Client: The target is a TfoX N-terminal domain-containing protein from Pseudomonadota: MAAADSFHEYVKELFAGVGPVQIKRMFGGAGGYADGVMFLLLGNETIHIKVDDALKLELREEGSGPFAWTPQGGPRAGETIDLGYWRLPDSALDDPDEAAIWGRKALAVARAKAAGRPKKPARARAVKQKSSATSKTTKKNKR

The starting nanobody, numbered sequentially along its chain, is: EVQLVESGGGVVQPGGSLRLSCVASRIISSRGTKAWYRQTPGNQRDWLATIVGSRYMNYADSVKGRFTVSRDNAKNTVYLQMNSLRPEDTALYYCRDTPNDYWGQGTLVTVSS

The predicted pose of the binder on its target:
Amino acid sequence: MAAADSFHEYVKELFAGVGPVQIKRMFGGAGGYADGVMFLLLGNETIHIKVDDALKLELREEGSGPFAWTPQGGPRAGETIDLGYWRLPDSALDDPDEAAIWGRKALAVARAKAAGRPKKPARARAVKQKSSATSKTTKKNKR
Amino acid sequence: EVQLVESGGGVVQPGGSLRLSCVASRIISSRGTKAWYRQTPGNQRDWLATIVGSRYMNYADSVKGRFTVSRDNAKNTVYLQMNSLRPEDTALYYCRDTPNDYWGQGTLVTVSS
Repeated sequence: MAAADSFHEYVKELFAGVGPVQIKRMFGGAGGYADGVMFLLLGNETIHIKVDDALKLELREEGSGPFAWTPQGGPRAGETIDLGYWRLPDSALDDPDEAAIWGRKALAVARAKAAGRPKKPARARAVKQKSSATSKTTKKNKR
Repeated sequence: EVQLVESGGGVVQPGGSLRLSCVASRIISSRGTKAWYRQTPGNQRDWLATIVGSRYMNYADSVKGRFTVSRDNAKNTVYLQMNSLRPEDTALYYCRDTPNDYWGQGTLVTVSS
């Protein structure tokens, strides 16, 4: 049984209050998804959640900080790059109810950002529903 | 500045036990991901165990069943209980605070026949 599988199961259980979470590998780590929307970034057995400016303020009060990447080469070498994910507060690591609260906030942020971007075609040959392309992921647009 | 301090190393006979401690400074989260590694001369550090919060622990195959990682958040301390020690467990043992990539100076474990 691979070590990554057990950590991913821990993460799925921790965030069960958000709904079903799918884990997909990426960039030497993994992404956590709900309904196809990425709201978690996993690396080095550490959990990060998708943020906007408001959520960063809440997380800073909890002692959290950004997941930051510093390229070693190229034009941005030595520059810390903010990927838009901040560490889950440590108090939530043993508290699925608290983790779900943070997870729902992160998912709402992720959905809002996805709604503002051009959508990729789900199926190139879908002849029907050109006029109803708005049915996708907009149910959380209500504030 | 010193962020992590390992202790509890020493000399023990094969089959013996030791408990290592890793005390983190007050600026490092007591619940965050911590890991244990070991190193022999001329070799890379080998990962042994990870603890995330108090619920998730993971182990390298070479130590699974013999080593147990745990923590006491009130003391900001992570432990490595090592049982059934073997001569090949002789190494310098390090604690790592994984999110910040901080390392201690290590504590020496010698398992002598």

Consultant: Every structure and binding outcome discussed here is computed, not measured.

Client: The first step makes G53A and Y56M in the nanobody's CDR2. What happens?

Consultant: G53 grazes the target's L93 and D94, while Y56 rests on target S6, F7 and Y10 and hydrogen-bonds to S6 and E45. Predicted affinity falls sharply. No reliable complex emerges, and either mutation could be responsible.

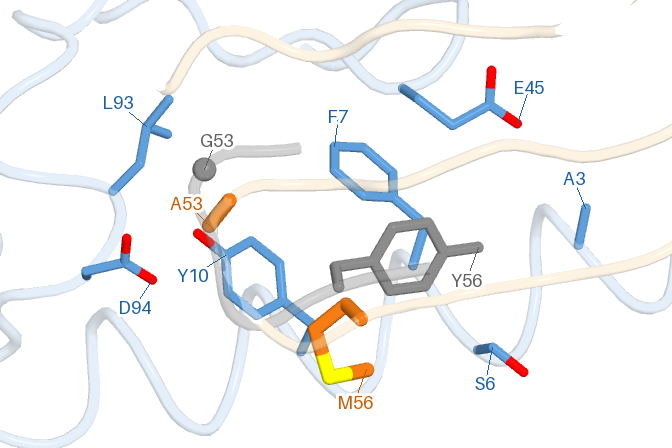
G53A and Y56M near target F7, Y10, L93 and D94, with old side chains gray, new ones orange and target residues blue. Each close-up shows one of several predicted models, with close polar atoms joined by dashes; the description keeps to bonds found in a majority of the models.

Client: What about N58S, where the asparagine lies against target A3?

Consultant: Predicted affinity is about the same, so the starting design stays. Serine hydrogen-bonds to target E45, apparently an even trade.

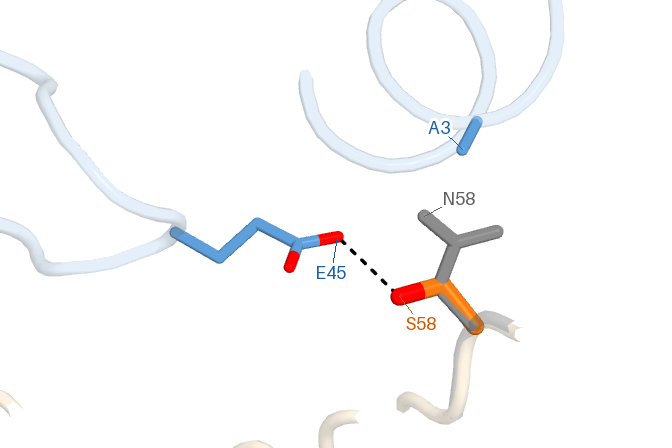
N58S with target A3 and E45, the old binder overlaid on the new pose.

Client: And N58Y together with R31K?

Consultant: R31, in CDR1, leans on target D90 and forms a salt bridge with D94. The pair scores far below the start. Without a credible pose, the cause remains open.

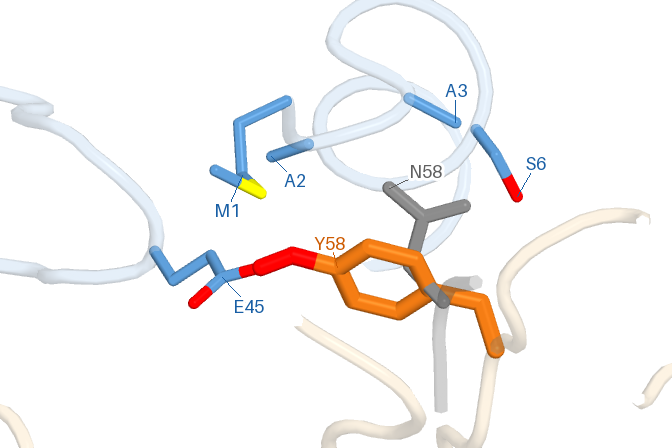
N58Y near target A3, S6 and E45.

Client: How do T98M and P99T fare in CDR3?

Consultant: T98 sits against target N44, and P99 only brushes T46 and R87. The pair is predicted to improve binding and becomes the best design so far. T99 contacts target D90 and hydrogen-bonds to it, while M98 finds no steady partner and the binder's S29 and T33 lose hydrogen bonds. The new hydroxyl may help, but neither mutation is tested alone.

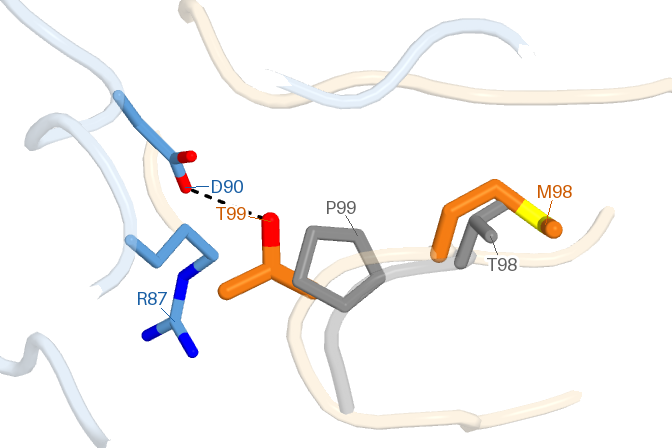
T98M and P99T with target R87 and D90.

Client: From there, what if T99Y replaces that threonine, along with N100G?

Consultant: N100 has no stable target contact to lose. Predicted affinity holds level, so neither is kept. In a shifted pose, Y99 lies against target T46, H48 and R87 and hydrogen-bonds to the I47 backbone. Losses elsewhere, including the bond from binder Y56 to target E45, may offset this.

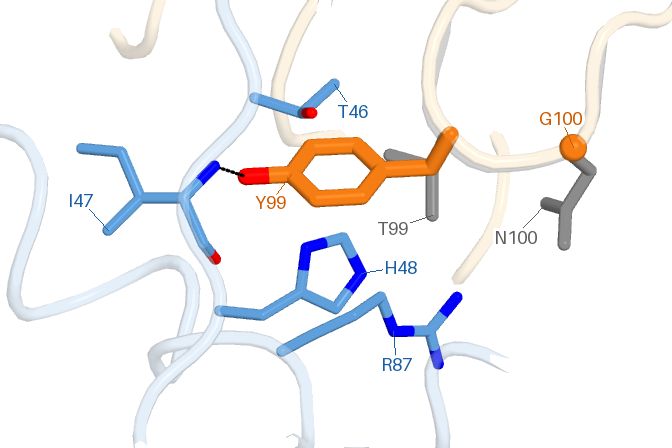
T99Y and N100G with target T46, I47, H48 and R87.

Client: What does G53A do alone?

Consultant: The glycine now lightly touches target Y10, L93 and D94. With alanine, predicted affinity is much lower. The added methyl presses on L93 and D94, so more contact need not help. Probably space is too tight, or the loop needs a backbone shape that glycine adopts more easily.

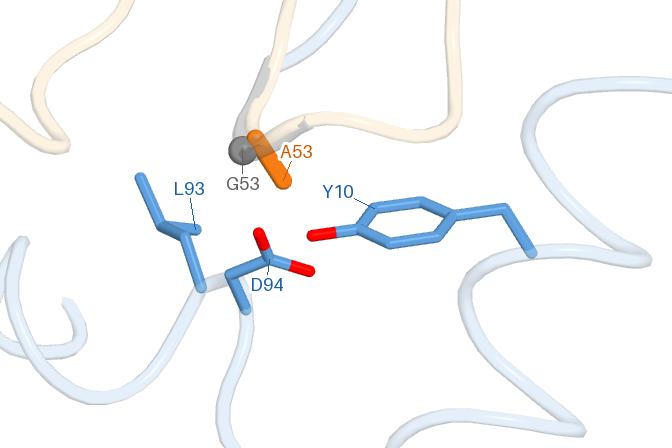
G53A beside target Y10, L93 and D94.

Client: How about Y56R with N58D?

Consultant: Both old residues hydrogen-bond to target E45 at this stage, and Y56 also covers S6, F7 and Y10. The pair is predicted to impair binding severely, and no dependable pose results. Losing the aromatic ring or placing an acid near E45 could each be costly.

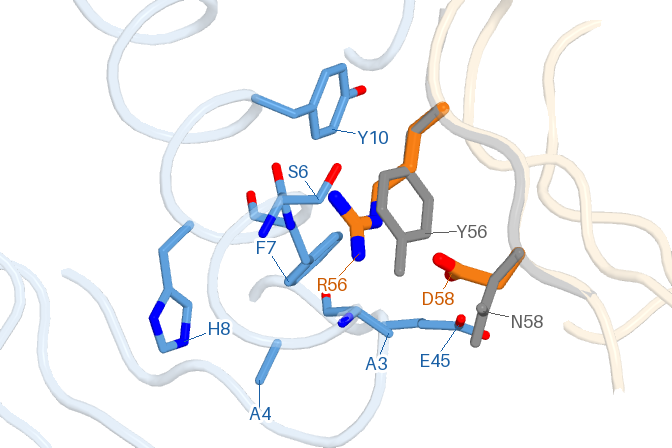
Y56R and N58D overlaid on the earlier pose, near target S6, F7, Y10 and E45.

Client: Suppose T99Y comes with D101N?

Consultant: T99 bonds to target D90, and D101 has no steady partner. This variant scores above the best design so far and replaces it. The pose shifts, Y99 again meets target T46, I47, H48 and R87, and binder T33 regains its bond to the E45 backbone. N101 makes no lasting contact. Removing a negative charge may suit this acidic site, though that effect is not isolated.

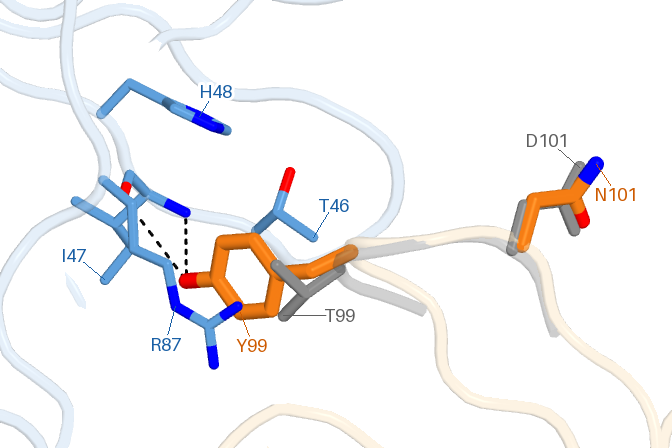
T99Y and D101N with target T46, I47, H48 and R87.

Client: What follows from V52P and Y99F?

Consultant: V52 nestles against target F7, Y10 and L93, and Y99 bonds to the I47 backbone. Predicted affinity falls steeply, with no trustworthy pose. Proline may distort CDR2, and phenylalanine lacks tyrosine's hydrogen-bonding hydroxyl.

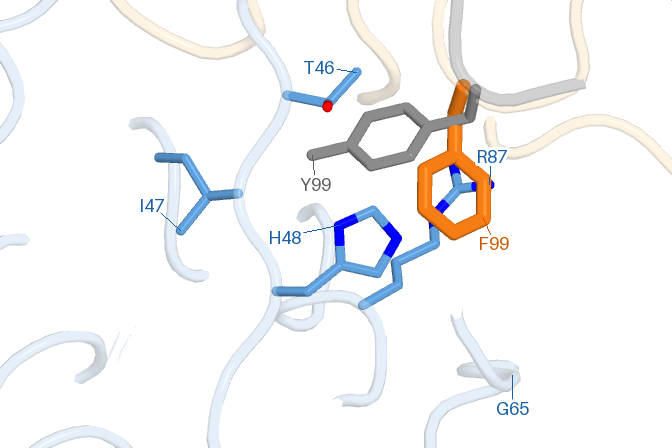
Y99F overlaid on the earlier pose, near target T46, I47, H48 and R87.

Client: And R31Q with G53I?

Consultant: R31 rests on target D90 and S91, while G53 skims L93 and D94. The variant scores far below the best design so far and cannot be placed reliably. Isoleucine plausibly crowds a spot where even alanine is unfavorable, although losing arginine may contribute.

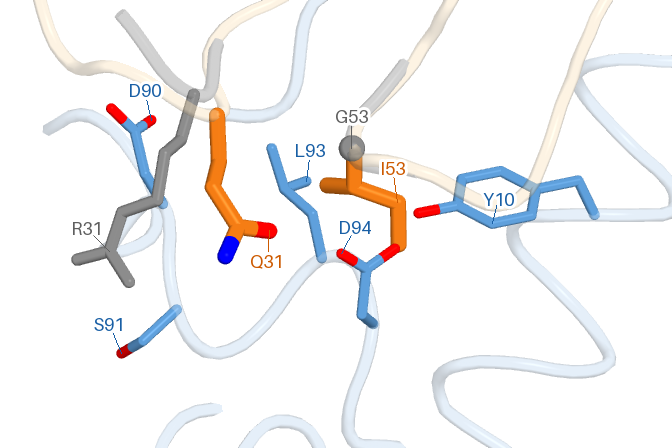
R31Q and G53I overlaid on the earlier pose, near target D90, S91, L93 and D94.

Client: The next step is T50V. What does that threonine do?

Consultant: It touches target E45 and hydrogen-bonds to it. Predicted affinity rises with valine, and the mutation is carried forward. V50 keeps the contact without the bond. Valine is similar in shape, with a methyl replacing the hydroxyl, so perhaps that bond never repaid the cost of stripping water from the hydroxyl.

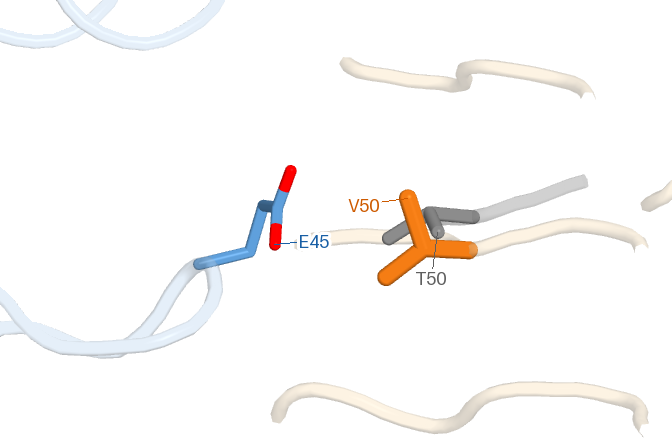
T50V beside target E45.

Client: What about Y56R with Y99Q?

Consultant: Y56 covers target S6, F7 and Y10, and Y99 covers T46, H48 and R87. Predicted affinity is far lower. In a shifted pose, R56 still meets S6, F7 and Y10 and adds a salt bridge to E45, but Q99 retains only R87, and binder V52 loses F7. The salt bridge apparently cannot make up for both rings.

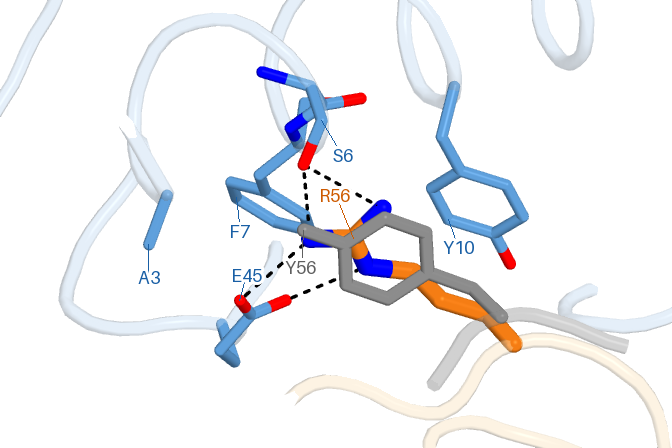
Y56R with target S6, F7, Y10 and E45.

Client: How do T33I and G53F compare?

Consultant: T33 touches target E45 and bonds to its backbone, and G53 sits by L93 and D94. These mutations are predicted to impair binding greatly, leaving no convincing complex. Isoleucine has no hydroxyl to offer, and phenylalanine probably cannot fit at 53.

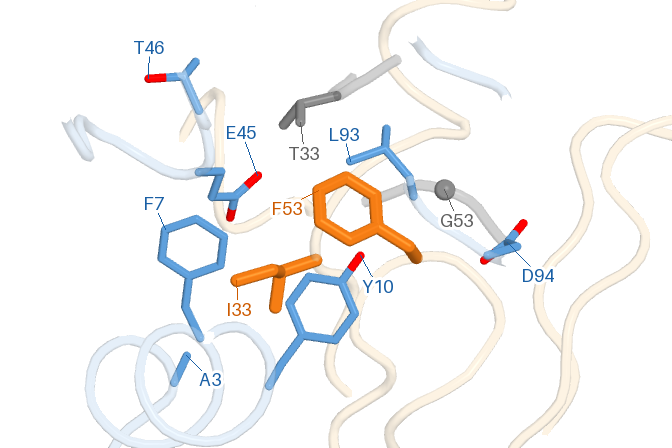
T33I and G53F near target Y10, E45, L93 and D94.

Client: And S29F with G53Q?

Consultant: S29 only grazes target R87 and D90, as G53 does L93 and D94. Predicted affinity falls a long way, and the pose is uncertain. That fits a need for glycine at 53 and says little about position 29.

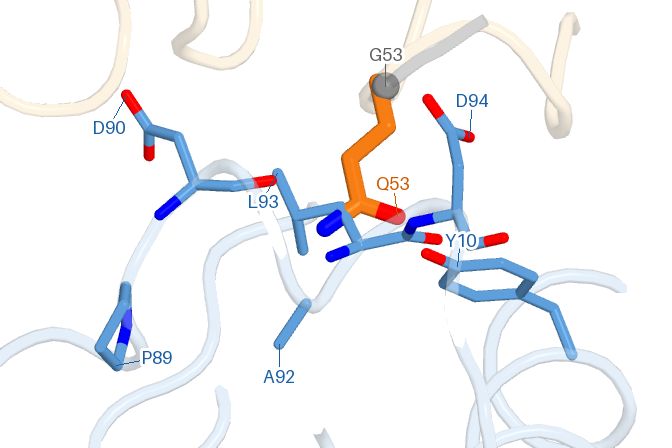
G53Q overlaid on the earlier pose, near target Y10, L93 and D94.

Client: What happens with G32L and S54N?

Consultant: G32 brushes target R87, D90 and L93, while S54 hydrogen-bonds to D94 through both backbone and side chain. The pair scores far below the best design so far. Yet N54 keeps those bonds, L32 contacts R87, and binder R31 gains a salt bridge to D94. The contacts do not explain this result.

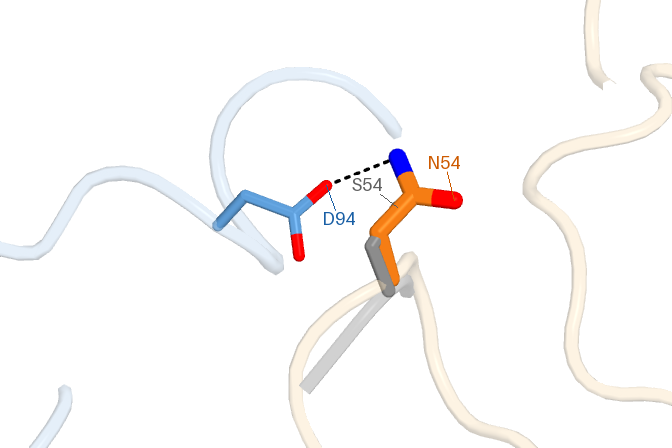
S54N beside target D94.

Client: Suppose T33D is combined with Y99N?

Consultant: T33 and Y99 bond to the target backbone at E45 and I47, respectively. Predicted affinity is much lower, with no reliable pose. Aspartate may be repelled by E45, and asparagine is probably too short to fill the tyrosine's place.

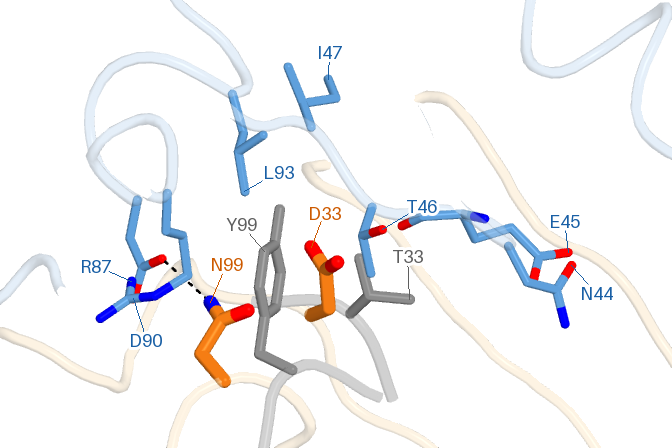
T33D and Y99N near target E45, T46, I47 and R87.

Client: What about R55K and Y56T?

Consultant: R55 leans on target D94. Y56 lies along S6, F7 and Y10, bonding to S6 and the backbone of A3 and F7. The pair is predicted to impair binding heavily, and no clear pose forms. Losing the ring is a plausible cause, though lysine may share the blame.

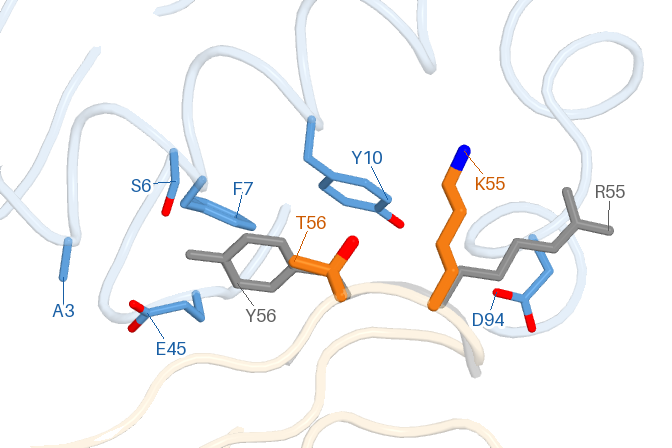
R55K and Y56T overlaid on the earlier pose, near target S6, F7, Y10 and D94.

Client: And N100G by itself?

Consultant: N100 just reaches target R87. Predicted affinity is essentially unchanged, and the mutation is not kept. G100 has no steady contact, and binder Y56 loses its bond to target A3, suggesting that neither that bond nor the asparagine matters much.

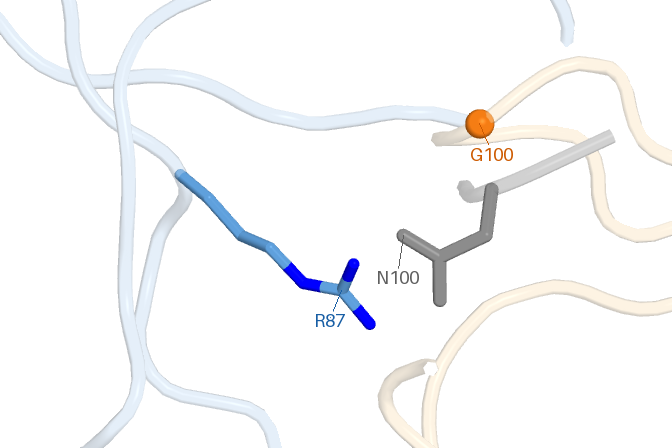
N100G near target R87.

Client: Which design is best overall?

Consultant: The one carrying T50V, T98M, P99Y and D101N, whose predicted affinity is far higher than the start's and whose interface is confidently modelled: EVQLVESGGGVVQPGGSLRLSCVASRIISSRGTKAWYRQTPGNQRDWLAVIVGSRYMNYADSVKGRFTVSRDNAKNTVYLQMNSLRPEDTALYYCRDMYNNYWGQGTLVTVSS

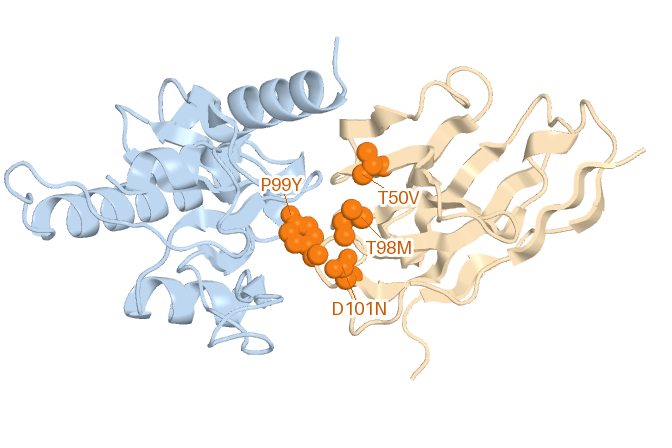
The final complex, with the target pale blue, the binder pale orange and side chains that differ from the start as orange spheres.

Client: So what does this target want from a binder?

Consultant: The predictions favor a close-fitting CDR2, with Y56 on target S6, F7 and Y10, V52 against F7, Y10 and L93, and S54 bonding to D94. Single mutations give the clearest lessons: glycine over alanine at 53, and nonpolar valine over threonine at 50, even beside target E45.

The favored design also has T33's hydroxyl at the target's E45 backbone, R31 and R55 beside the acidic D90 and D94, and Y99 spanning T46, H48 and R87 while bonding to I47. Support for these residues, as for V52, S54, Y56, M98 and neutral N101, comes from paired mutations. Serine at 58 and glycine at 100 are tolerated.

The predictions argue against adding a side chain at 53 and, less directly, against replacing Y56, introducing proline at 52 or placing acids near target E45.